Scientist: The surface our minibinder covers is a patch of loops, short helical stretches and strand ends on General stress protein 14, from Bacillales.

Target: MKTLVLVFHPDLIASRVNRRLTDEMEKQDGVTVHRVYEVYPDEKIDVSAEHRLLEQHDRIVLQFPFYWYSTPSLLKKWEDAVLTYGWAYGSKGNKLHGKELLIAVSTGAAQENYRPDGNFKYTVPELLRPFQATSNLIGTRYLEPFIVYGVMQHLSDEELEQSAKEYVAYALNPELALLAAR

Starting binder: RRKKTPLEESFEKMEEYVQEILESPDRERLLRQFGADLDPPSLALLLQESEDPEVKRVLREVMEKYMQ

Folding the sequences together gives this model.
Amino acid sequence: MKTLVLVFHPDLIASRVNRRLTDEMEKQDGVTVHRVYEVYPDEKIDVSAEHRLLEQHDRIVLQFPFYWYSTPSLLKKWEDAVLTYGWAYGSKGNKLHGKELLIAVSTGAAQENYRPDGNFKYTVPELLRPFQATSNLIGTRYLEPFIVYGVMQHLSDEELEQSAKEYVAYALNPELALLAAR
Amino acid sequence: RRKKTPLEESFEKMEEYVQEILESPDRERLLRQFGADLDPPSLALLLQESEDPEVKRVLREVMEKYMQ
Repeated sequence: MKTLVLVFHPDLIASRVNRRLTDEMEKQDGVTVHRVYEVYPDEKIDVSAEHRLLEQHDRIVLQFPFYWYSTPSLLKKWEDAVLTYGWAYGSKGNKLHGKELLIAVSTGAAQENYRPDGNFKYTVPELLRPFQATSNLIGTRYLEPFIVYGVMQHLSDEELEQSAKEYVAYALNPELALLAAR
Repeated sequence: RRKKTPLEESFEKMEEYVQEILESPDRERLLRQFGADLDPPSLALLLQESEDPEVKRVLREVMEKYMQ
């Protein structure tokens, strides 16, 4: 199984959490890391290059920090530019069919805020439902997201190390699709 | 008067860590690192509430990378 990790962080080099998660995944066999903000500092996306990269992998991981209950802006631009009619969707748009889609997200606020009785009212998986809708349109199998909560409270070194190990174990589990979200 | 909400507790812990950073000889690097892990609304809050000029200067620079 070949796994592509698309990392959408506007300053990944400075990041402690997202950089550690990225570095741990990049060590693994069968994993390709694509640091989208670094590849496209002017946000001019090479659509053909992205298509070739996506076609070469079985599992696609979108890794990003949770901004405004959603994504950094380049991820939306990437979707608009890359998920084209006749390639990703439409009667002939089957290039992503049967591939797996995993969201890997970090949040500032703690998990307790992301509940019906919490400050934000909705769980993180609920707030990610637009990705599930996108997955349905493009024919990918949407996997249960991986979430690192509470970054604004400063994860200890031990907590971060554990999260990085959990990330690799979860994201590279070949049986993860048997637990696929609906 | 009352119990703090989970969000208020999260902000307090964020502020406590910033104070810990300011006691470090490596504080400028640690401020940049922590700011890069924050989401924009948390970063903006910390910028607005801080009275320390170094915190304001460093975190404005971090915010500018989000705004590019």

Colleague: The structures and outcomes here are model predictions, so experiments could show something different. The binder's first helix lies along target Glu112, Asn113 and Met152 to His154. Its second meets target His9 and Ala14 to Val17, and its third begins beside target Tyr67 and Trp68.

Scientist: Would S10D/K13R/A36R tighten or loosen the grip on the target?

Colleague: Loosen it greatly, the predictions say. In helix 1, Asp10 keeps serine's hydrogen bond to target Gln153 and adds bonds to Asn113 and the Ala110 backbone, while Arg13 touches Gln153 as lysine did. In helix 2, Arg36 forms a salt bridge with target Asp11, which binder Lys65 no longer lies against. These contacts don't explain the loss, and the starting design remains the current lead.

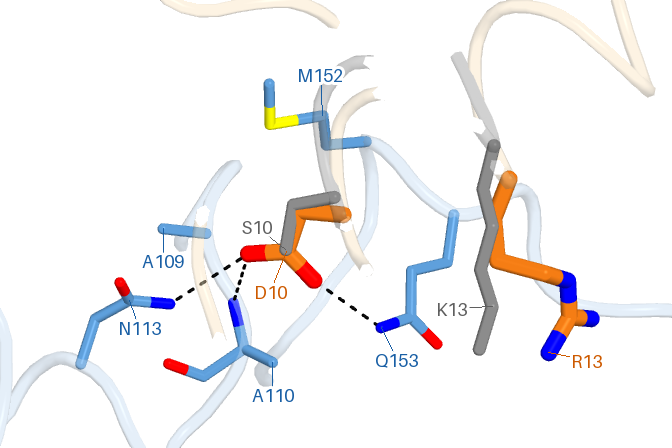
S10D and K13R near target Ala110, Asn113 and Gln153, with old side chains gray, new ones orange and target residues blue. These views use one predicted model apiece and draw its polar contacts as dashes; only those that persist from model to model count as bonds in the text.

Scientist: Does the F34L mutant outperform the current lead?

Colleague: No, it is predicted to underperform. Phe34, in helix 2, rests against target Met152, and leucine makes no lasting contact. The smaller side chain probably falls short in this arrangement, so phenylalanine stays.

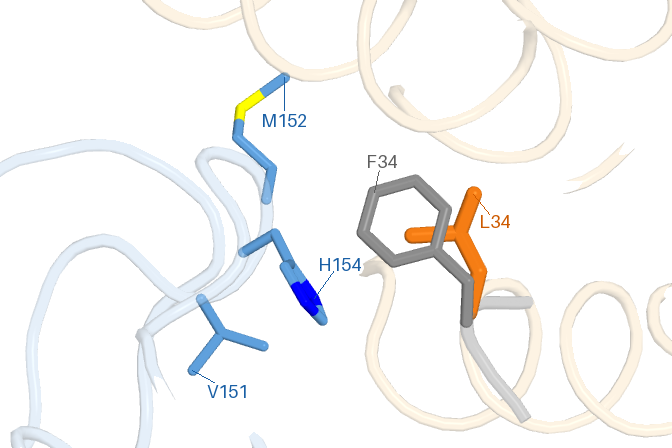
F34L beside target Val151, Met152 and His154.

Scientist: How does S10D/Q68P look for binding?

Colleague: Promising: predicted binding improves, and this becomes the current lead. Asp10 again adds hydrogen bonds to target Asn113 and the Ala110 backbone, both suitable partners for a carboxylate. The binder's last residue has no lasting target contact as either glutamine or proline. That makes aspartate the likelier contributor, though the two aren't separated.

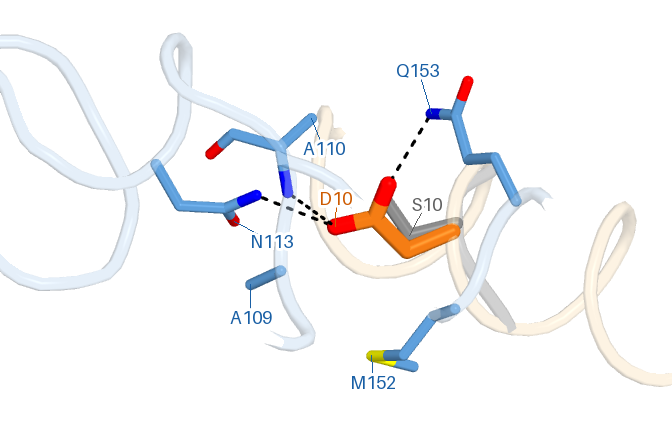
S10D among target Ala109, Ala110, Asn113, Met152 and Gln153.

Scientist: Could L38G give the binder a tighter hold?

Colleague: Yes, a tighter hold is expected, so it joins the current lead. Leu38, in the loop between helices 2 and 3, lay against target Met152, whereas glycine only grazes Pro65, Tyr67 and Met152. The binder shifts, bringing its Arg32 into a salt bridge with target Asp11 and its Met14 against Gln153. Less bulk and a more flexible backbone may let it settle better.

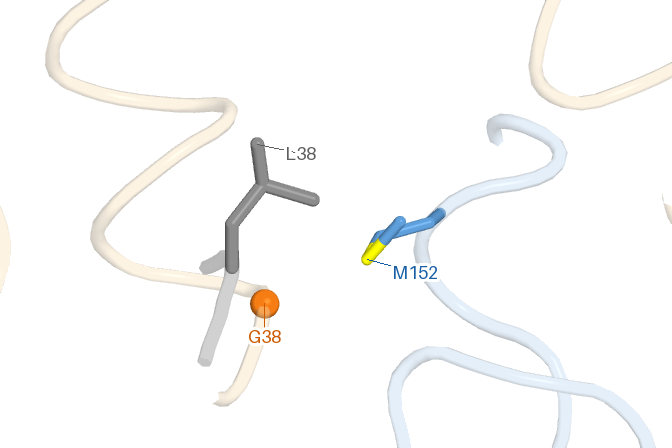
L38G next to target Met152.

Scientist: Compared with the current lead, does D10E/D39N bind better?

Colleague: No, predicted binding declines sharply. Glu10 keeps aspartate's hydrogen bonds. Asp39, in the loop, lay against target Phe66 and Tyr67 and bonded to the Gly108 backbone, but neutral asparagine loses that bond and only brushes the surface. That could be the cost, although the longer Glu10 may share it.

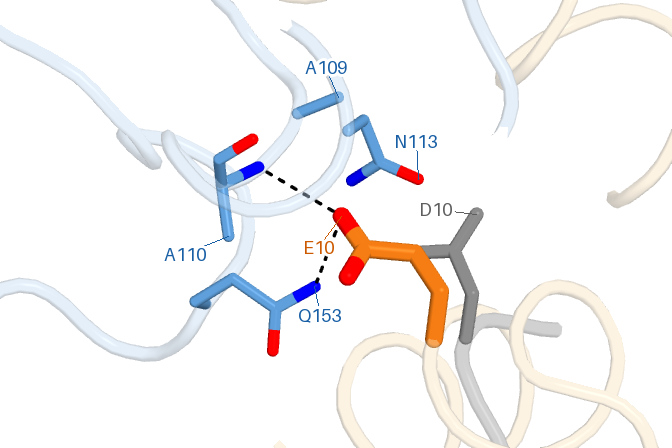
D10E near target Ala109, Ala110, Asn113 and Gln153, with the old binder laid onto the new pose.

Scientist: Is A36F/P40K/P41D a stronger binder than the current lead?

Colleague: No, it is modelled as much weaker. Phe36 trades alanine's contacts with target Ala14 and Ser15 for His9, Pro10 and Asp11. At the start of helix 3, Lys40 loses target Tyr67 and Asp41 loses Phe120. Prolines suit both a helix's first turn and aromatic faces, so charged replacements plausibly fit poorly.

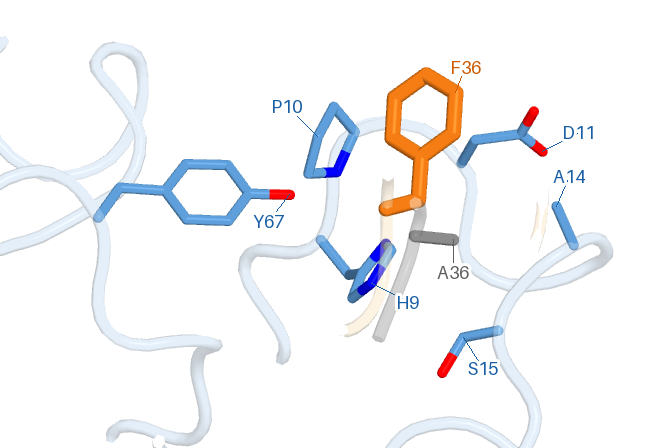
A36F near target His9, Pro10, Asp11, Ala14, Ser15 and Tyr67.

Scientist: Would L7Y/F34M/L45D tighten or loosen the grip?

Colleague: Loosen it considerably, by prediction. In helix 1, Tyr7 leaves leucine's partners, target Glu112 and Asn113, for Asn119, and binder Asp10 loses its bonds to Ala110 and Asn113. Met34 still meets target Met152. In helix 3, Asp45 bonds to target Asn113 and Asn119 but puts a charge against Phe120, where leucine was. The new polar bonds seemingly don't repay the disruption.

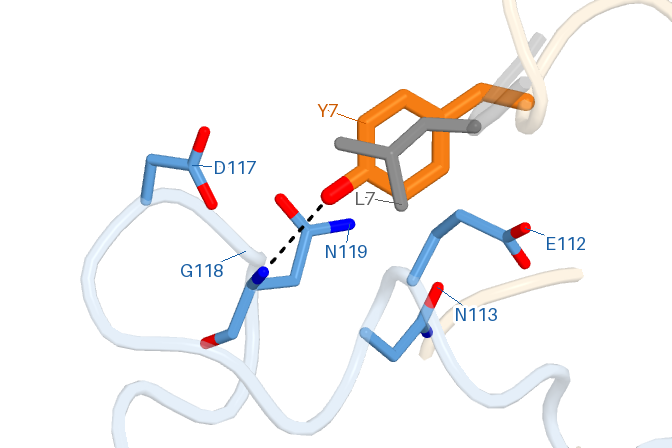
L7Y near target Glu112, Asn113 and Asn119.

Scientist: Does Q33R/D37Q outperform the current lead?

Colleague: No, it underperforms badly in the predictions. Both sit in helix 2. Arg33 brings a positive charge to target Arg16, where glutamine was neutral. Gln37 keeps aspartate's bonds to target Ser15 and the backbone of Arg16 and Val17, but lacks the negative charge such backbone NH groups favor. Either could hurt.

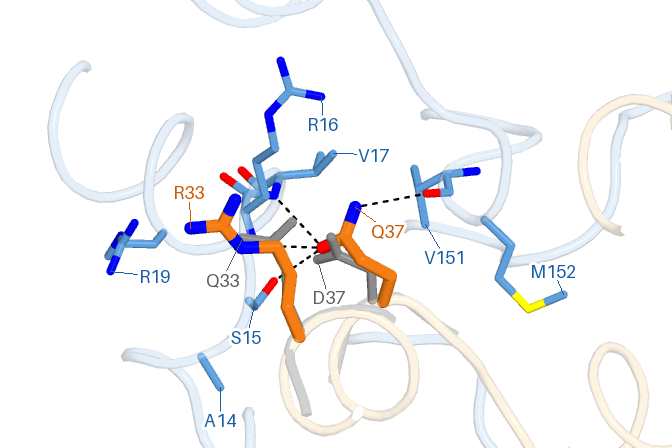
D37Q and Q33R near target Ser15, Arg16, Val17 and Val151.

Scientist: How does L45K look for binding?

Colleague: Poor; computed binding deteriorates greatly. Leu45 covers target Asn119 and Phe120, while lysine keeps only Asn119. With no other substitution involved, this suggests the aromatic ring wants a nonpolar neighbor.

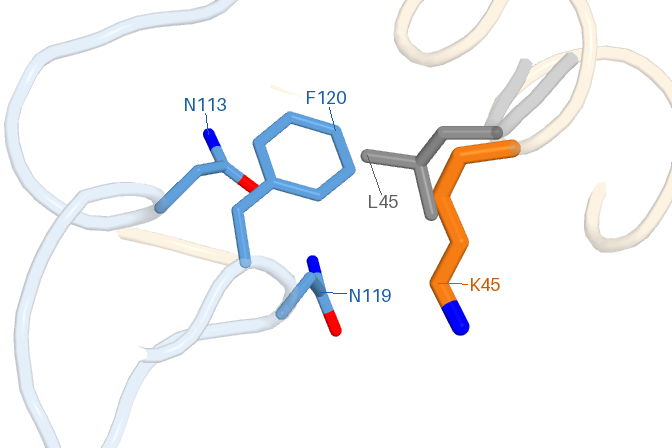
L45K beside target Asn113, Asn119 and Phe120.

Scientist: Could D37F/P41I/L43K give a tighter hold?

Colleague: No, a far looser one is predicted, and the binder can't be placed reliably, so its new contacts are unknown. Phenylalanine cannot make Asp37's side-chain hydrogen bonds. In helix 3, Pro41 lay against target Trp68, Tyr69 and Phe120, and Leu43 against Met152, so several contact points are disturbed together.

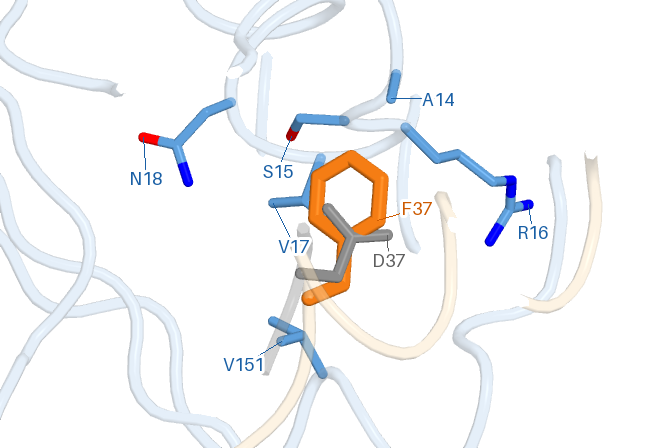
D37F near target Ser15, Arg16, Val17 and Asn18, with the mutant laid onto the earlier design's pose.

Scientist: Against the current lead, does F34L/A36R/L43A improve binding?

Colleague: Yes, predicted binding improves, and all three substitutions are carried forward. Arg36 keeps alanine's backbone bond to target His9, adds one to Tyr67 and forms a salt bridge with Asp11. Leu34 now reaches target Met152, which Ala43 hardly meets. Binder Asp37 gains bonds to target His9 and Asn18, though Asp10 loses those to Ala110 and Asn113. F34L and A36R each appeared in a losing mutant, so their surroundings seem to matter.

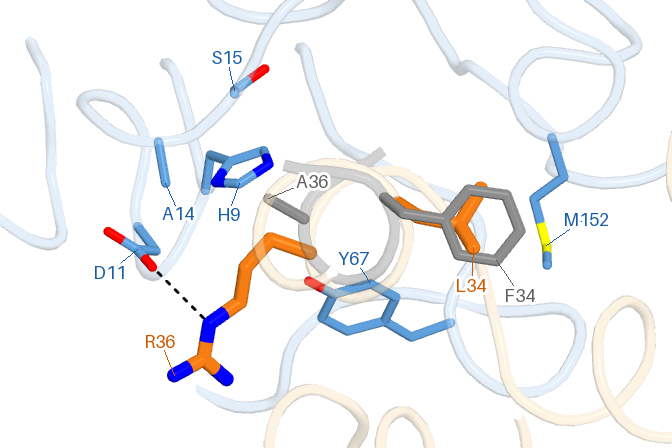
A36R and F34L with target His9, Asp11, Tyr67 and Met152.

Scientist: Is D37F/G38N/P40E a stronger binder than the current lead?

Colleague: No, it is expected to be far weaker, with no trustworthy placement on the target. It removes the Asp37 carboxylate from target His9, Ser15 and Asn18, adds bulk at Gly38, and puts a charge where Pro40 met target Trp68. Both mutants lacking a reliable placement so far share D37F, which is suggestive without isolating it.

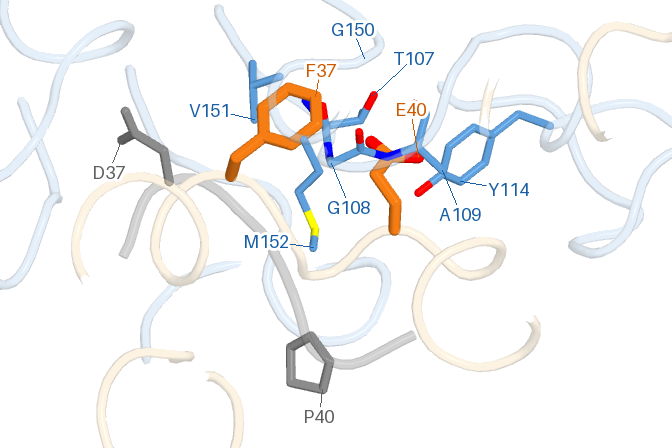
D37F and P40E with target Gly108, Ala109, Val151 and Met152, the mutant laid onto the earlier design's pose.

Scientist: Would R36Q tighten or loosen the grip?

Colleague: Loosen it a great deal, in the model. Glutamine keeps the backbone bond to target His9 and touches Ala14, but the Asp11 salt bridge and the bond to Tyr67 disappear. As a lone substitution, it shows arginine matters in this design, probably through its charge and reach.

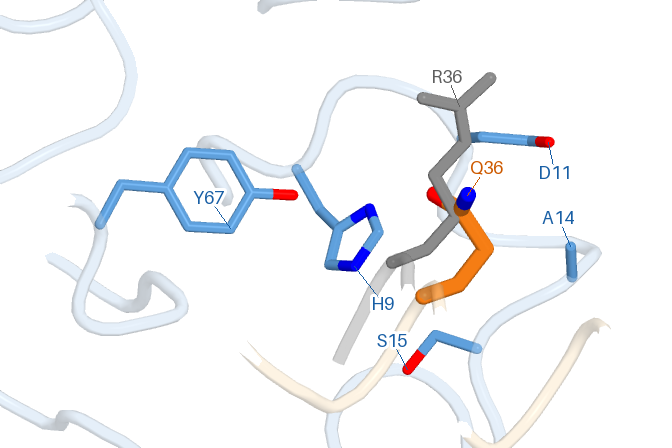
R36Q near target His9, Asp11, Ala14 and Tyr67.

Scientist: Does D10E alone outperform the current lead?

Colleague: No, it is predicted to fall far short. Asp10 hydrogen-bonds to target Gln153 through both backbone and side chain, despite the like charge of Glu112 nearby. Glutamate keeps only a contact with Ala110. The charge is unchanged, so the extra length probably spoils the fit.

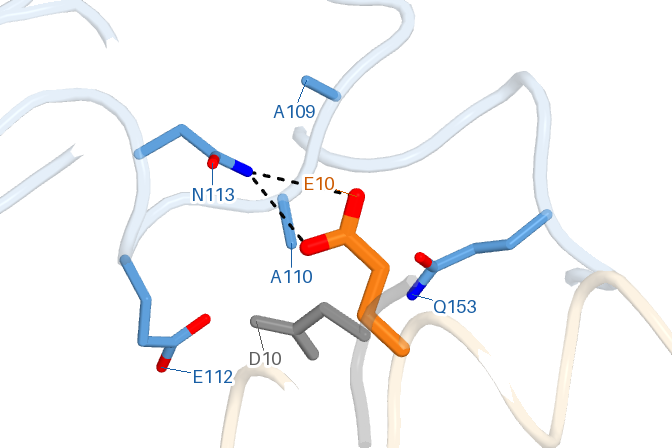
D10E among target Ala110, Glu112, Asn113 and Gln153.

Scientist: How does R36V/D39H look for binding?

Colleague: Very poor; predicted binding deteriorates and no dependable arrangement emerges. Valine cannot replace Arg36's salt bridge to target Asp11, and histidine is a bulky substitute for Asp39, which bonded to the target's Gly108 backbone. Either loss might unseat the binder.

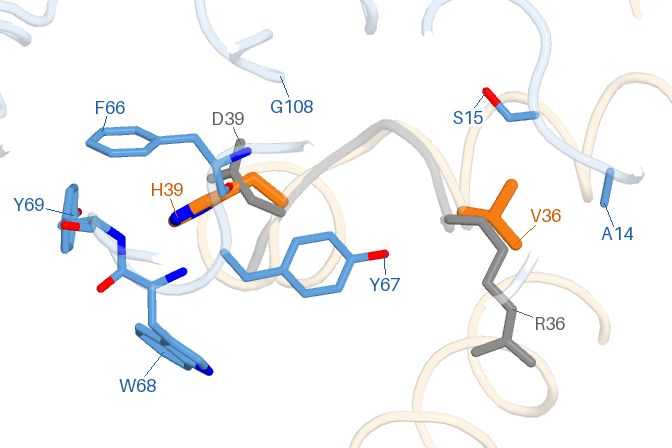
R36V and D39H with target Ala14, Ser15, Tyr67 and Gly108.

Scientist: Could D10S/Y17R/P41I give a tighter hold?

Colleague: No, the computed hold is much looser. Ser10 loses aspartate's bonds to target Gln153. In helix 1, Arg17 swaps tyrosine's bond to target His154 for one to the Val151 backbone, and comes close to the target's positive Arg16. Ile41 keeps proline's aromatic partners, so the contacts point more toward the other two substitutions.

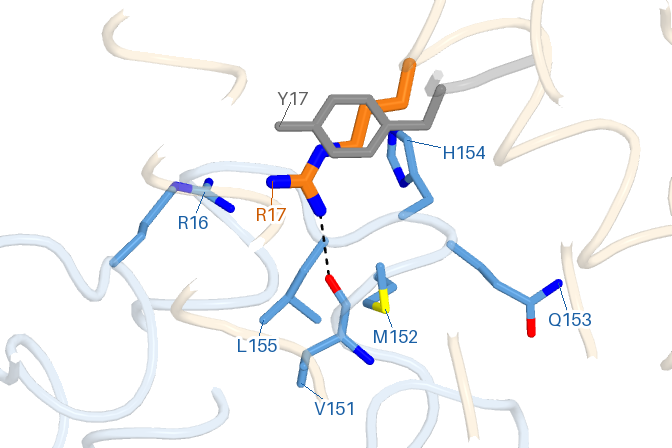
Y17R near target Arg16, Val151, Gln153 and His154.

Scientist: Compared with the current lead, does K13T/R32E/L45T bind better?

Colleague: No, predicted binding declines steeply. Thr13 touches target His154, where lysine met Gln153. In helix 2, Glu32 turns a salt bridge with target Asp11 into a likely repulsion. Thr45 still meets target Asn119 and Phe120, but the binder shifts, and its Pro6 and Leu7 lose contact with Glu112. The charge reversal is a plausible cause, though it isn't isolated.

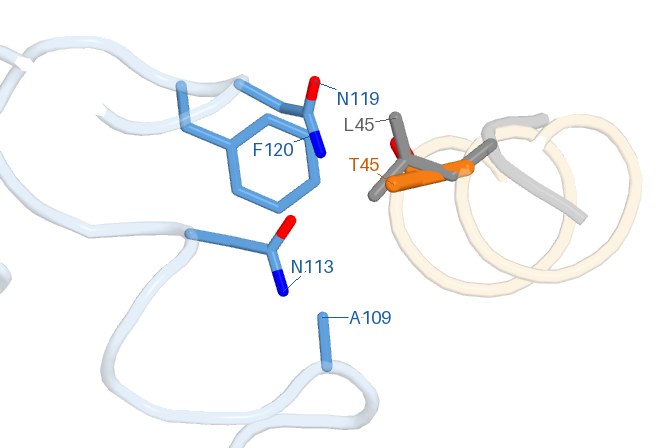
L45T beside target Ala109, Asn113, Asn119 and Phe120.

Scientist: Which design comes out best overall?

Colleague: The one carrying S10D/F34L/A36R/L38G/L43A/Q68P. It is predicted to bind far better than the start, with a confidently modelled interface.

Final binder: RRKKTPLEEDFEKMEEYVQEILESPDRERLLRQLGRDGDPPSAALLLQESEDPEVKRVLREVMEKYMP

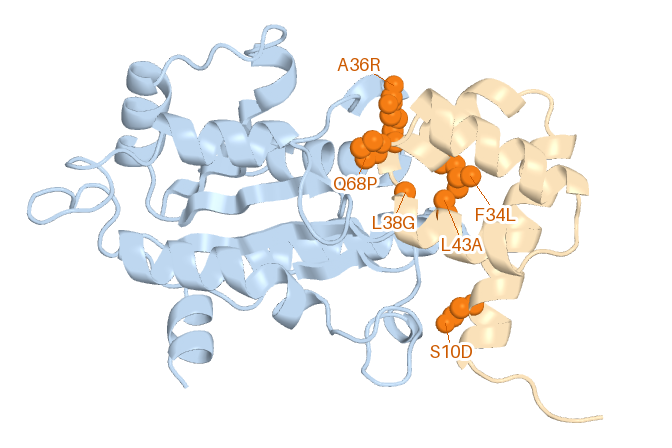
The final complex, with the target pale blue, the binder pale orange and side chains that differ from the start as orange spheres.

Scientist: So what does this target want from a binder?

Colleague: The predictions favor well-placed charges around nonpolar contacts. Binder Arg32 and Arg36 pair with target Asp11. Aspartates serve as short hydrogen-bonding anchors: Asp10 at target Gln153, Asp37 at His9 and Ser15 to Asn18, and Asp39 at the Gly108 backbone. Binder Pro40, Pro41 and Leu45 cover the aromatic patch of target Trp68, Tyr69 and Phe120, while Met14 and Leu34 meet Met152, Leu7 meets Glu112 and Asn113, and Tyr17 bonds to His154. Glycine is favored over leucine at binder position 38.

The clearest things to avoid, from single substitutions, are glutamate at binder position 10, glutamine in place of Arg36 and lysine at 45. Combined mutants also argue against replacing Asp37 or Asp39, putting charges against the aromatic patch, and bringing positive charge near target Arg16 or negative charge near Asp11.